Mutating an antibody Fv against a molybdopterin synthase sulfur carrier subunit

The target, from Pyrenophora tritici-repentis: MAPGKAPAGHFSILYFAAASTFTGKTSEHLPAPVRARHVFTMLEERYPGIGDKVLSSCAVTVNLEYVDIGEEDAEQQIEEGDEVAIIPPVSSG

The starting Fv: VH: QVQLVQSGAEVKKPGASVKVSCKASGYTSSGNFINWMRQAPGQGLEWMGWIFIIERAPTYADKFQGRVTFTLDTSISTAYMELSRLRSDDTAVYYCARTDEFSDALDYWGQGTLVTVSS VL: DVVMTQSPLSLPVTLGQPASISCRSSQSLVDSQGDNILHWYLQKPGQSPQLLIYLASNRASGVPDRFSGSGSGTDFTLKISRVEAEDVGVYYCMQNLEKPATFGQGTKLEIK

Predicted structure:
């Protein structure tokens, strides 16, 4: 196995921009397999307030493919070893 | 305070099943997984698998696949382990333990449940 | 399965003296974050195991600072700077980077 593998029973999550600022992390591991809609639930439990402050306007990818967690892709299974990215919009000034 | 309290000791005959409970109390976070381990008399620890609490999804070590079932009753904060087709070499102390959300370590353990399988 | 090998398996120690326990894994325990997914537990006589060290080097809450963990990759060490009577028991290392999670054979620490 190549270096950088997630621990057994986990997927990797990457935090960009405001998500990284709010969590204080650039990445971490979260338990899997898990339905996509529960990812935001797990994040809110770990980082109270992240839902309203960050996640409400973010894009999400699973293995570099955009997903609609609140709608059409909510039941998609995030598998052990998957990579999820939380990508908030860029502020324009 | 976080506690995991297990059901009492059991004596079973070969071929029977046993169901051990593990009740969590006094905590605000359930952790990620409830793990099950066993320890035969005078021996080391053996991981049997876990159940992912949010999804209620079990994972079993290959050795136990087909004989063990993990379940949760979240209304009473209780995990269960059922082991079927018991044999004498299943005699052991069975432990439940919680996986901590941040460290991934087994930070709280139940007191253990002795299961004795004898003819 | 990842094999965890502890040494020594039996460790008689004089009160107040240091103790050291080695744990080796059959493959690297480093995850994508650079953490070593290795933990140490103490099982005192007649008790369930209790967490001592997590992620190779972090002391669990309530664990005295005479306990320390070190190492990376495949080689790990638990040290007790001054052994006390309450430290008697069996010490286990554990990995949960790979399924199944696996434990070392245990090191029984005794006061001689």
């Amino acid at each position: 196995m190549a270096p950088g593998k997630a621990p057994a029973g986990h997927f990797s999550i990457l935090y960009f921009a405001a998500a990284s600022t709010f969590t204080g992390k650039t990445s971490e591991h979260l338990p899997a397999p898990v339905r996509a809609r529960h990812v935001f639930t797990m994040l809110e439990e770990r980082y109270p307030g992240i839902g309203d402050k960050v996640l409400s306007s973010c894009a999400v990818t699973v293995n570099l493919e955009y997903v609609d967690i609140g709608e059409e892709d909510a039941e998609q299974q995030i598998e052990e070893g998957d990579e999820v990215a939380i990508i908030p919009p860029v502020s324009s000034g | 305070q976080v506690q995991l309290v297990q059901s009492g000791a059991e004596v079973k005959k070969p071929g029977a099943s046993v169901k051990v409970s593990c009740k969590a109390s006094g905590y605000t976070s359930s952790g990620n997984f409830i793990n099950w381990m066993r320890q035969a008399p005078g021996q080391g620890l053996e991981w049997m698998g876990w159940i992912f609490i949010i999804e209620r999804a079990p994972t079993y070590a290959d050795k136990f696949q087909g004989r063990v079932t993990f379940t949760l009753d979240t209304s009473i904060s209780t995990a269960y382990m059922e082991l079927s087709r018991l044999r004498s070499d299943d005699t052991a102390v069975y432990y439940c333990a919680r996986t901590d959300e941040f460290s991934d370590a087994l930070d709280y353990w139940g007191q253990g449940t002795l299961v004795t399988v004898s003819s | 399965d990842v094999v965890m090998t502890q040494s020594p398996l039996s460790l008689p120690v004089t009160l107040g003296q240091p103790a050291s326990i080695s744990c080796r894994s059959s493959q690297s325990l480093v995850d994508s974050q650079g953490d070593n997914i290795l933990h140490w537990y103490l099982q005192k006589p007649g008790q369930s195991p209790q967490l001592l060290i997590y992620l190779a080097s972090n002391r669990a809450s309530g664990v005295p600072d005479r306990f320390s963990g070190s190492g990376s990759g495949t080689d790990f060490t638990l040290k007790i700077s001054r052994v006390e009577a309450e430290d008697v028991g069996v010490y286990y290392c554990m990995q949960n980077l790979e399924k199944p999670a696996t434990f070392g054979q245990g090191t029984k620490l005794e006061i001689k």

Binder residues carry the prefix HC (heavy chain) or LC (light chain), and unprefixed residues belong to the target. Numbering is sequential along each chain. Structures and outcomes alike come from computation, and no affinity is measured.

At the starting site, the light chain meets the target loop from G4 to A8, the strand residues S27 and H29, and E80. The heavy chain covers A8 and G9, the stretch from P31 to R35, and a helix bearing H38, M42 and R46. Each mutant is compared with the baseline, the best design so far.

Introduced into CDR-H1, HC N32F is a large setback for predicted binding. The asparagine rests against P31, whereas the phenylalanine mutant cannot be placed reliably on the target. The ring may be too bulky for this position, and the asparagine stays.

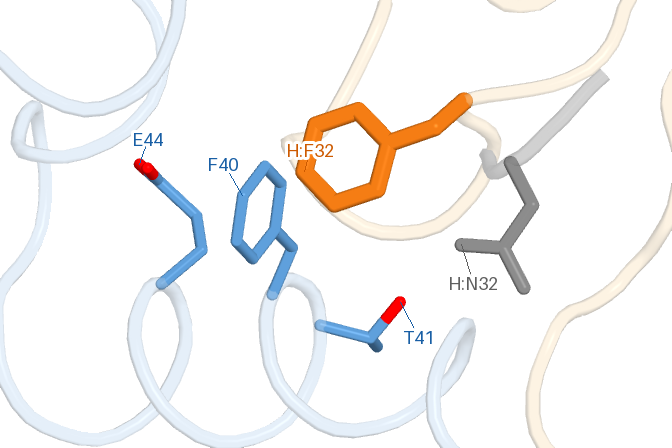
HC N32F with target F40, T41 and E44, the old binder overlaid on the new pose (old side chain gray, new orange, target blue). In every panel, a dashed line is a polar contact in that particular model; the text follows the consensus of the predictions, so the two can differ.

In the presence of HC D104F and LC N96T, predicted binding appears greatly enhanced. In CDR-H3, the aspartate only grazes P7 and H10, while the phenylalanine packs against both and against H29. HC F33 also gains contact with H10, although LC D31 loses its hydrogen bond to H29. LC 96, in CDR-L3, remains at the fringe of P7 and A8. An aromatic ring suits proline and histidine surfaces, making HC D104F the likelier cause, but the pair does not isolate it. Both mutations enter the baseline.

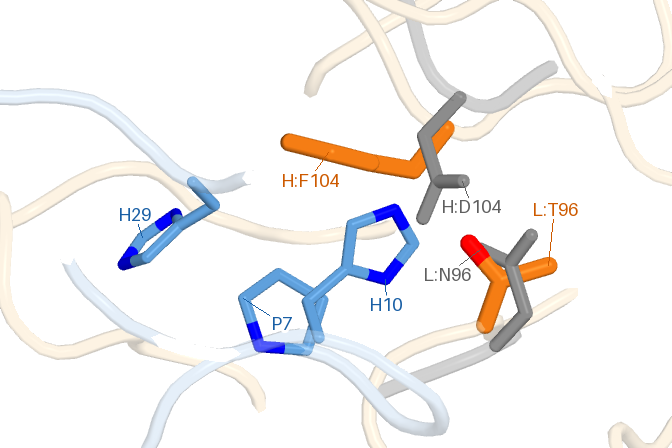
HC D104F and LC N96T with target P7, H10 and H29.

Following HC E55Q and LC Q33H, the modelled complex is less stable. HC E55, in CDR-H2, hydrogen bonds to H38 and the R35 backbone. The glutamine turns instead to P33, HC F52 shifts from V34 toward A32 and P33, and HC S30 loses its bonds to E45. In CDR-L1, the new histidine bonds to S27, H29 and the E28 backbone. Neither mutation is kept.

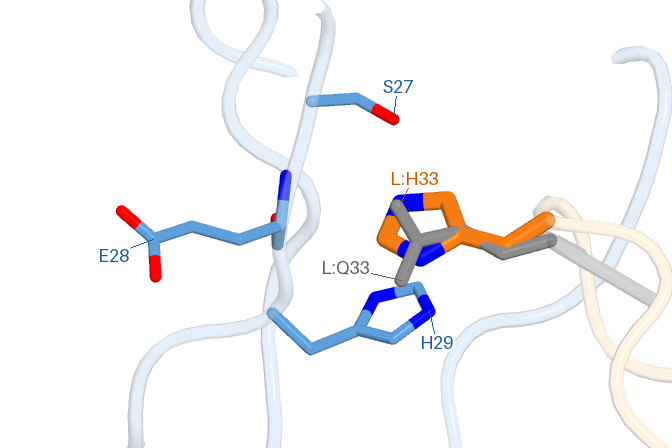
LC Q33H in the double mutant, with target S27, E28 and H29.

For LC Q33H alone, the computed verdict is neutral for binding. The glutamine hydrogen bonds to S27 and lies against H29, and the histidine does similar work, bonding to both and touching E28. The baseline is unchanged, and the comparison points to HC E55Q as the source of the previous loss.

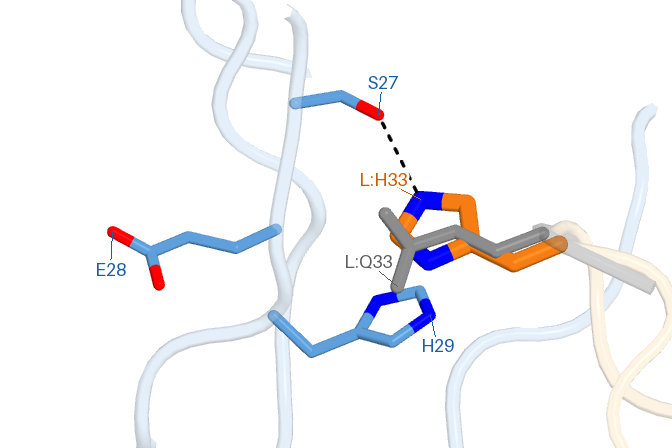
LC Q33H with target S27, E28 and H29.

Against the target, the HC E55I mutant is predicted to perform far worse than the baseline. Isoleucine has no side-chain oxygen to accept hydrogen bonds from H38 or the R35 backbone, and no dependable binding pose emerges. Taken with the glutamine result, this suggests that the carboxylate anchors CDR-H2. The glutamate stays.

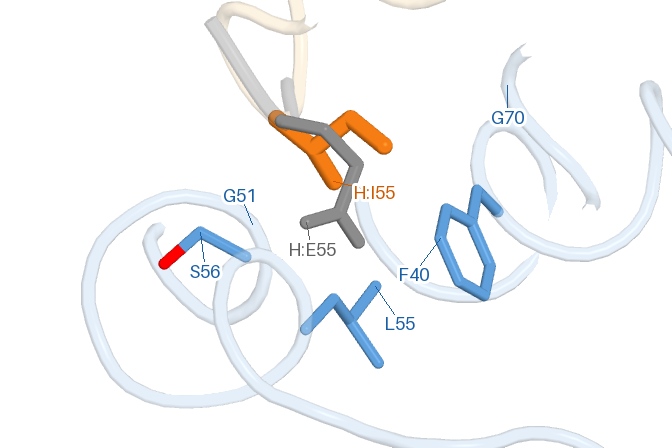
HC E55I with target F40, G51, L55, S56 and G70, the old binder overlaid on the new pose.

Introducing HC S29F and LC E98D is expected to lower binding. In CDR-H1, the serine's hydrogen bond to E45 gives way to a ring that hardly reaches E45 or R46, and the HC S30 backbone also lets go of E45. In CDR-L3, the shorter aspartate keeps the salt bridge to K5 but no longer packs against it. Either loss could matter, and both mutations are dropped.

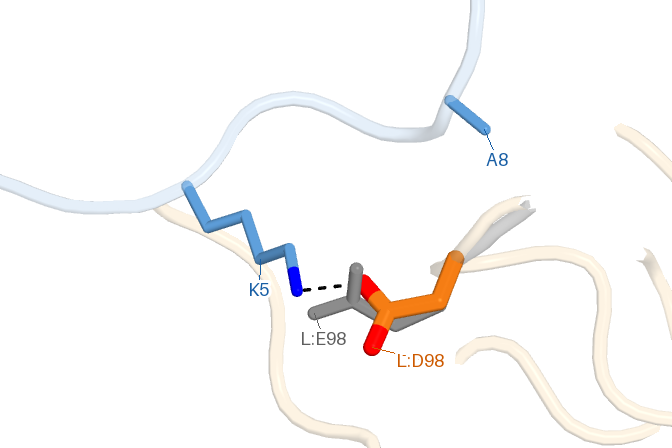
LC E98D with target K5 and A8.

Introduced together, HC E55D and HC F104L are a large setback for predicted binding. Aspartate retains the charge but, one methylene shorter, misses the bonds to R35 and H38. Leucine still covers P7 and H10 but loses H29. Reach seems to matter, although the cost cannot be divided between the two positions. The baseline stands.

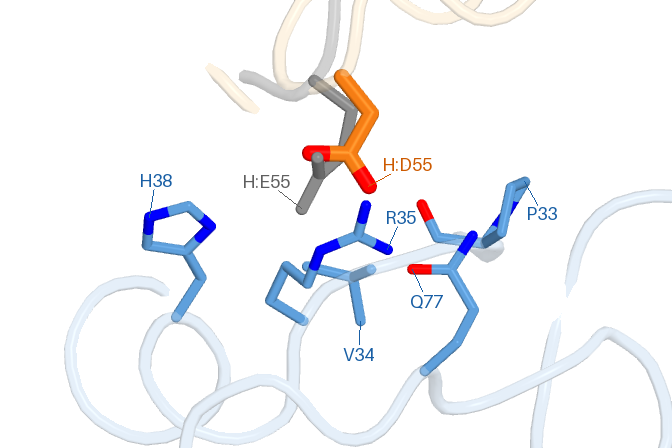
HC E55D with target P33, V34, R35, H38 and Q77.

In the presence of HC E101W, modelled binding appears essentially unaffected. This CDR-H3 mutation exchanges a salt bridge with R46 for packing against L30, P31, M42 and R46. The added nonpolar contact plausibly just repays the lost charge pair, and the glutamate is retained.

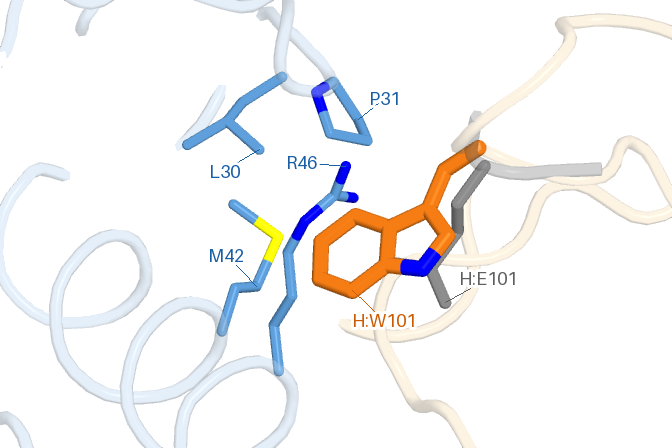
HC E101W with target L30, P31, M42 and R46.

Following HC F52Y, the complex is predicted to be much less stable. The CDR-H2 phenylalanine sits against the nonpolar P31, V34 and M42. Tyrosine leaves the latter two for A32 and P33, while HC I54 loses H38 and HC S30 loses E45. The hydroxyl probably fits this patch poorly and displaces the heavy chain from the helix. The mutation is discarded.

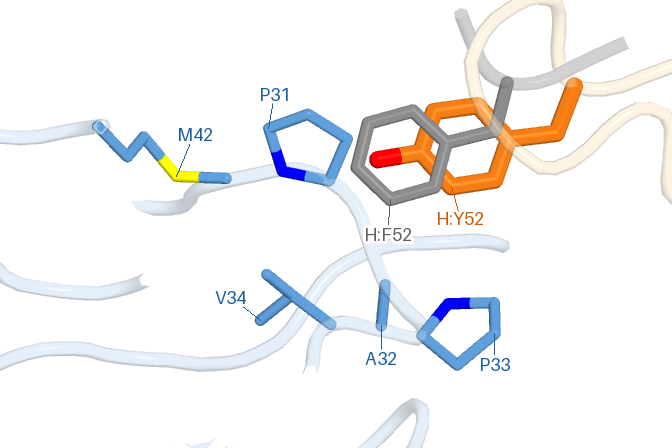
HC F52Y with target P31, A32, P33, V34 and M42.

For LC L97M, the computed verdict is slightly stabilizing. This CDR-L3 residue keeps its contact with K5 and its backbone hydrogen bond to A8, and the flexible methionine also reaches P7. LC D31 regains its bond to H29, while LC E98 loses its packing on K5. The small gain may reflect a closer fit to the loop, and the mutation joins the baseline.

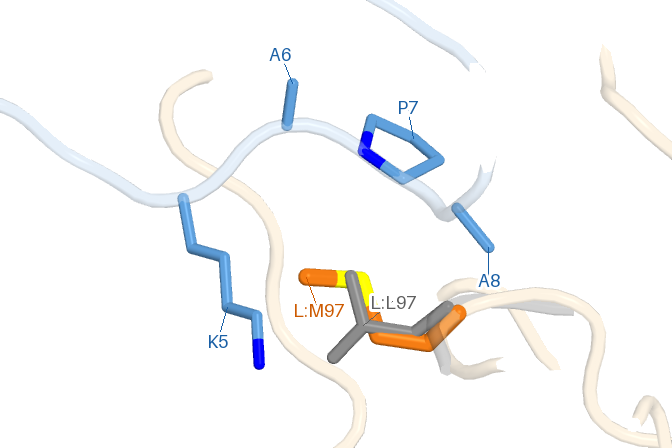
LC L97M with target K5, A6, P7 and A8.

Against the target, the HC F102D mutant is predicted to perform on par with the baseline. The CDR-H3 phenylalanine leans on R46, whereas aspartate forms salt bridges with K25 and R46. It also lies near E28, where repulsion may offset those gains. The phenylalanine stays.

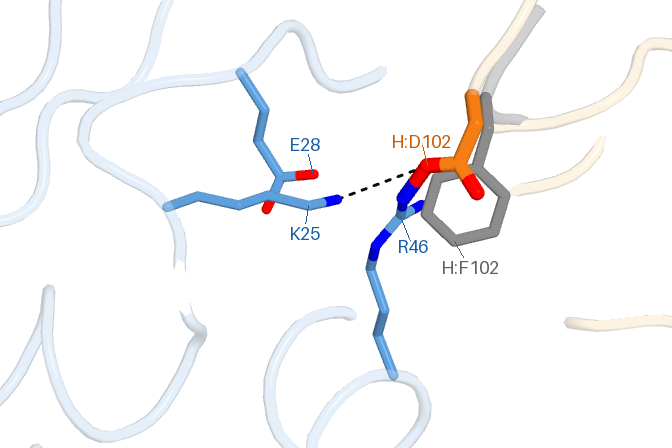
HC F102D with target K25, E28 and R46.

Introducing LC Q33N is expected to leave binding about where it is. The shorter amide keeps contact with H29 and hydrogen bonds to S27, while bonds from HC S29 to E45 and LC D31 to H29 disappear. The position seems tolerant of polar replacements, and the baseline is unchanged.

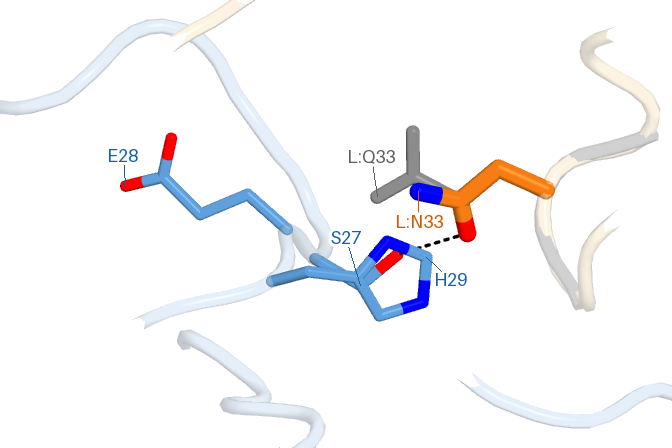
LC Q33N with target S27, E28 and H29.

Introduced into this binder, HC F52L is an improvement for predicted binding. Leucine touches only P31, where phenylalanine also touches V34 and M42, so the contacts do not explain the gain. A smaller nonpolar side chain may let CDR-H2 settle more easily, which would also fit the tyrosine result. The mutation is carried forward.

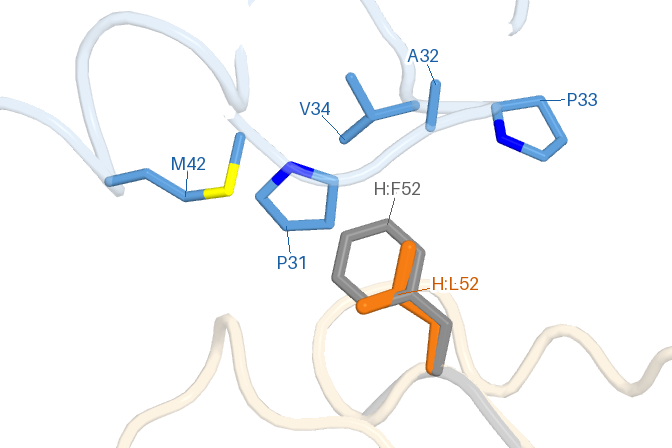
HC F52L with target P31, A32, P33, V34 and M42.

In the presence of LC K99P, modelled binding appears diminished. Proline preserves the contact with A8 but cannot replace the lysine's salt bridge to E80, and it may also constrain the CDR-L3 backbone. The lysine is retained.

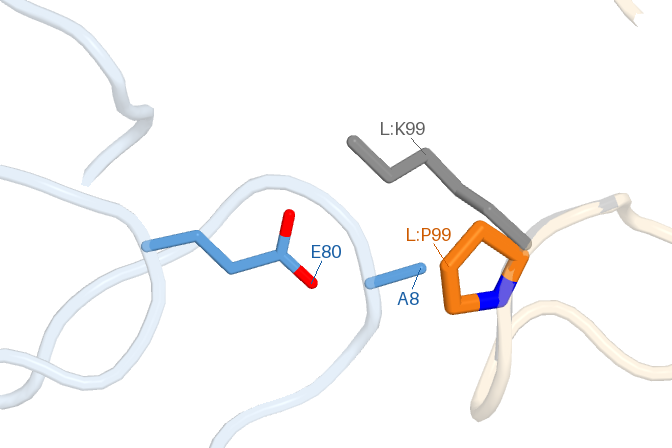
LC K99P with target A8 and E80.

Following HC I54S, the computed complex is less stable. The isoleucine spans H38, T41 and M42 on the helix, while serine makes no lasting contact, and CDR-H1 loses bonds to E45. A small polar group apparently cannot cover this surface, so the isoleucine stays.

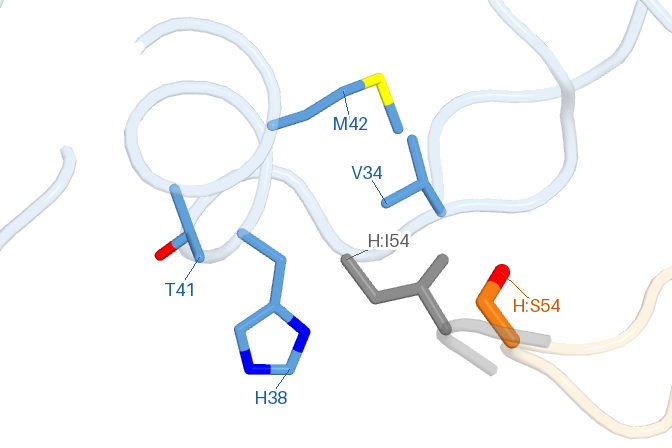
HC I54S with target V34, H38, T41 and M42.

The best design overall carries HC F52L, HC D104F, LC N96T and LC L97M. It is predicted to bind far better than the starting Fv, and its interface is modelled with confidence.

Its sequence: VH: QVQLVQSGAEVKKPGASVKVSCKASGYTSSGNFINWMRQAPGQGLEWMGWILIIERAPTYADKFQGRVTFTLDTSISTAYMELSRLRSDDTAVYYCARTDEFSFALDYWGQGTLVTVSS VL: DVVMTQSPLSLPVTLGQPASISCRSSQSLVDSQGDNILHWYLQKPGQSPQLLIYLASNRASGVPDRFSGSGSGTDFTLKISRVEAEDVGVYYCMQTMEKPATFGQGTKLEIK

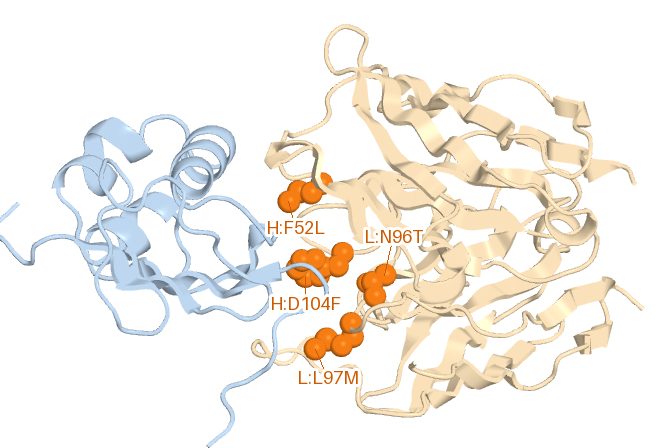
The final complex, with the target pale blue, the binder pale orange and the side chains that differ from the start as orange spheres.

Against this target, the predictions favor a closely fitted CDR-H2: glutamate at HC 55 to reach R35 and H38, a nonpolar side chain such as isoleucine at HC 54 to cover the helix, and leucine at HC 52 beside P31. They favor phenylalanine at HC 104 over P7, H10 and H29, accompanied here by threonine at LC 96. CDR-L3 does best with lysine at LC 99 opposite E80 and, by a small margin, methionine at LC 97 along K5 and P7. HC S29 and LC E98, which pair with E45 and K5, are best retained, though they are tested only together.

LC 33 accepts other polar residues, and HC 101 and HC 102 can trade between packing and salt bridges with little predicted effect. The changes to avoid are a bulky ring at HC 32, tyrosine at HC 52, serine at HC 54, proline at LC 99, and removing the charge, or probably shortening the side chain, at HC 55.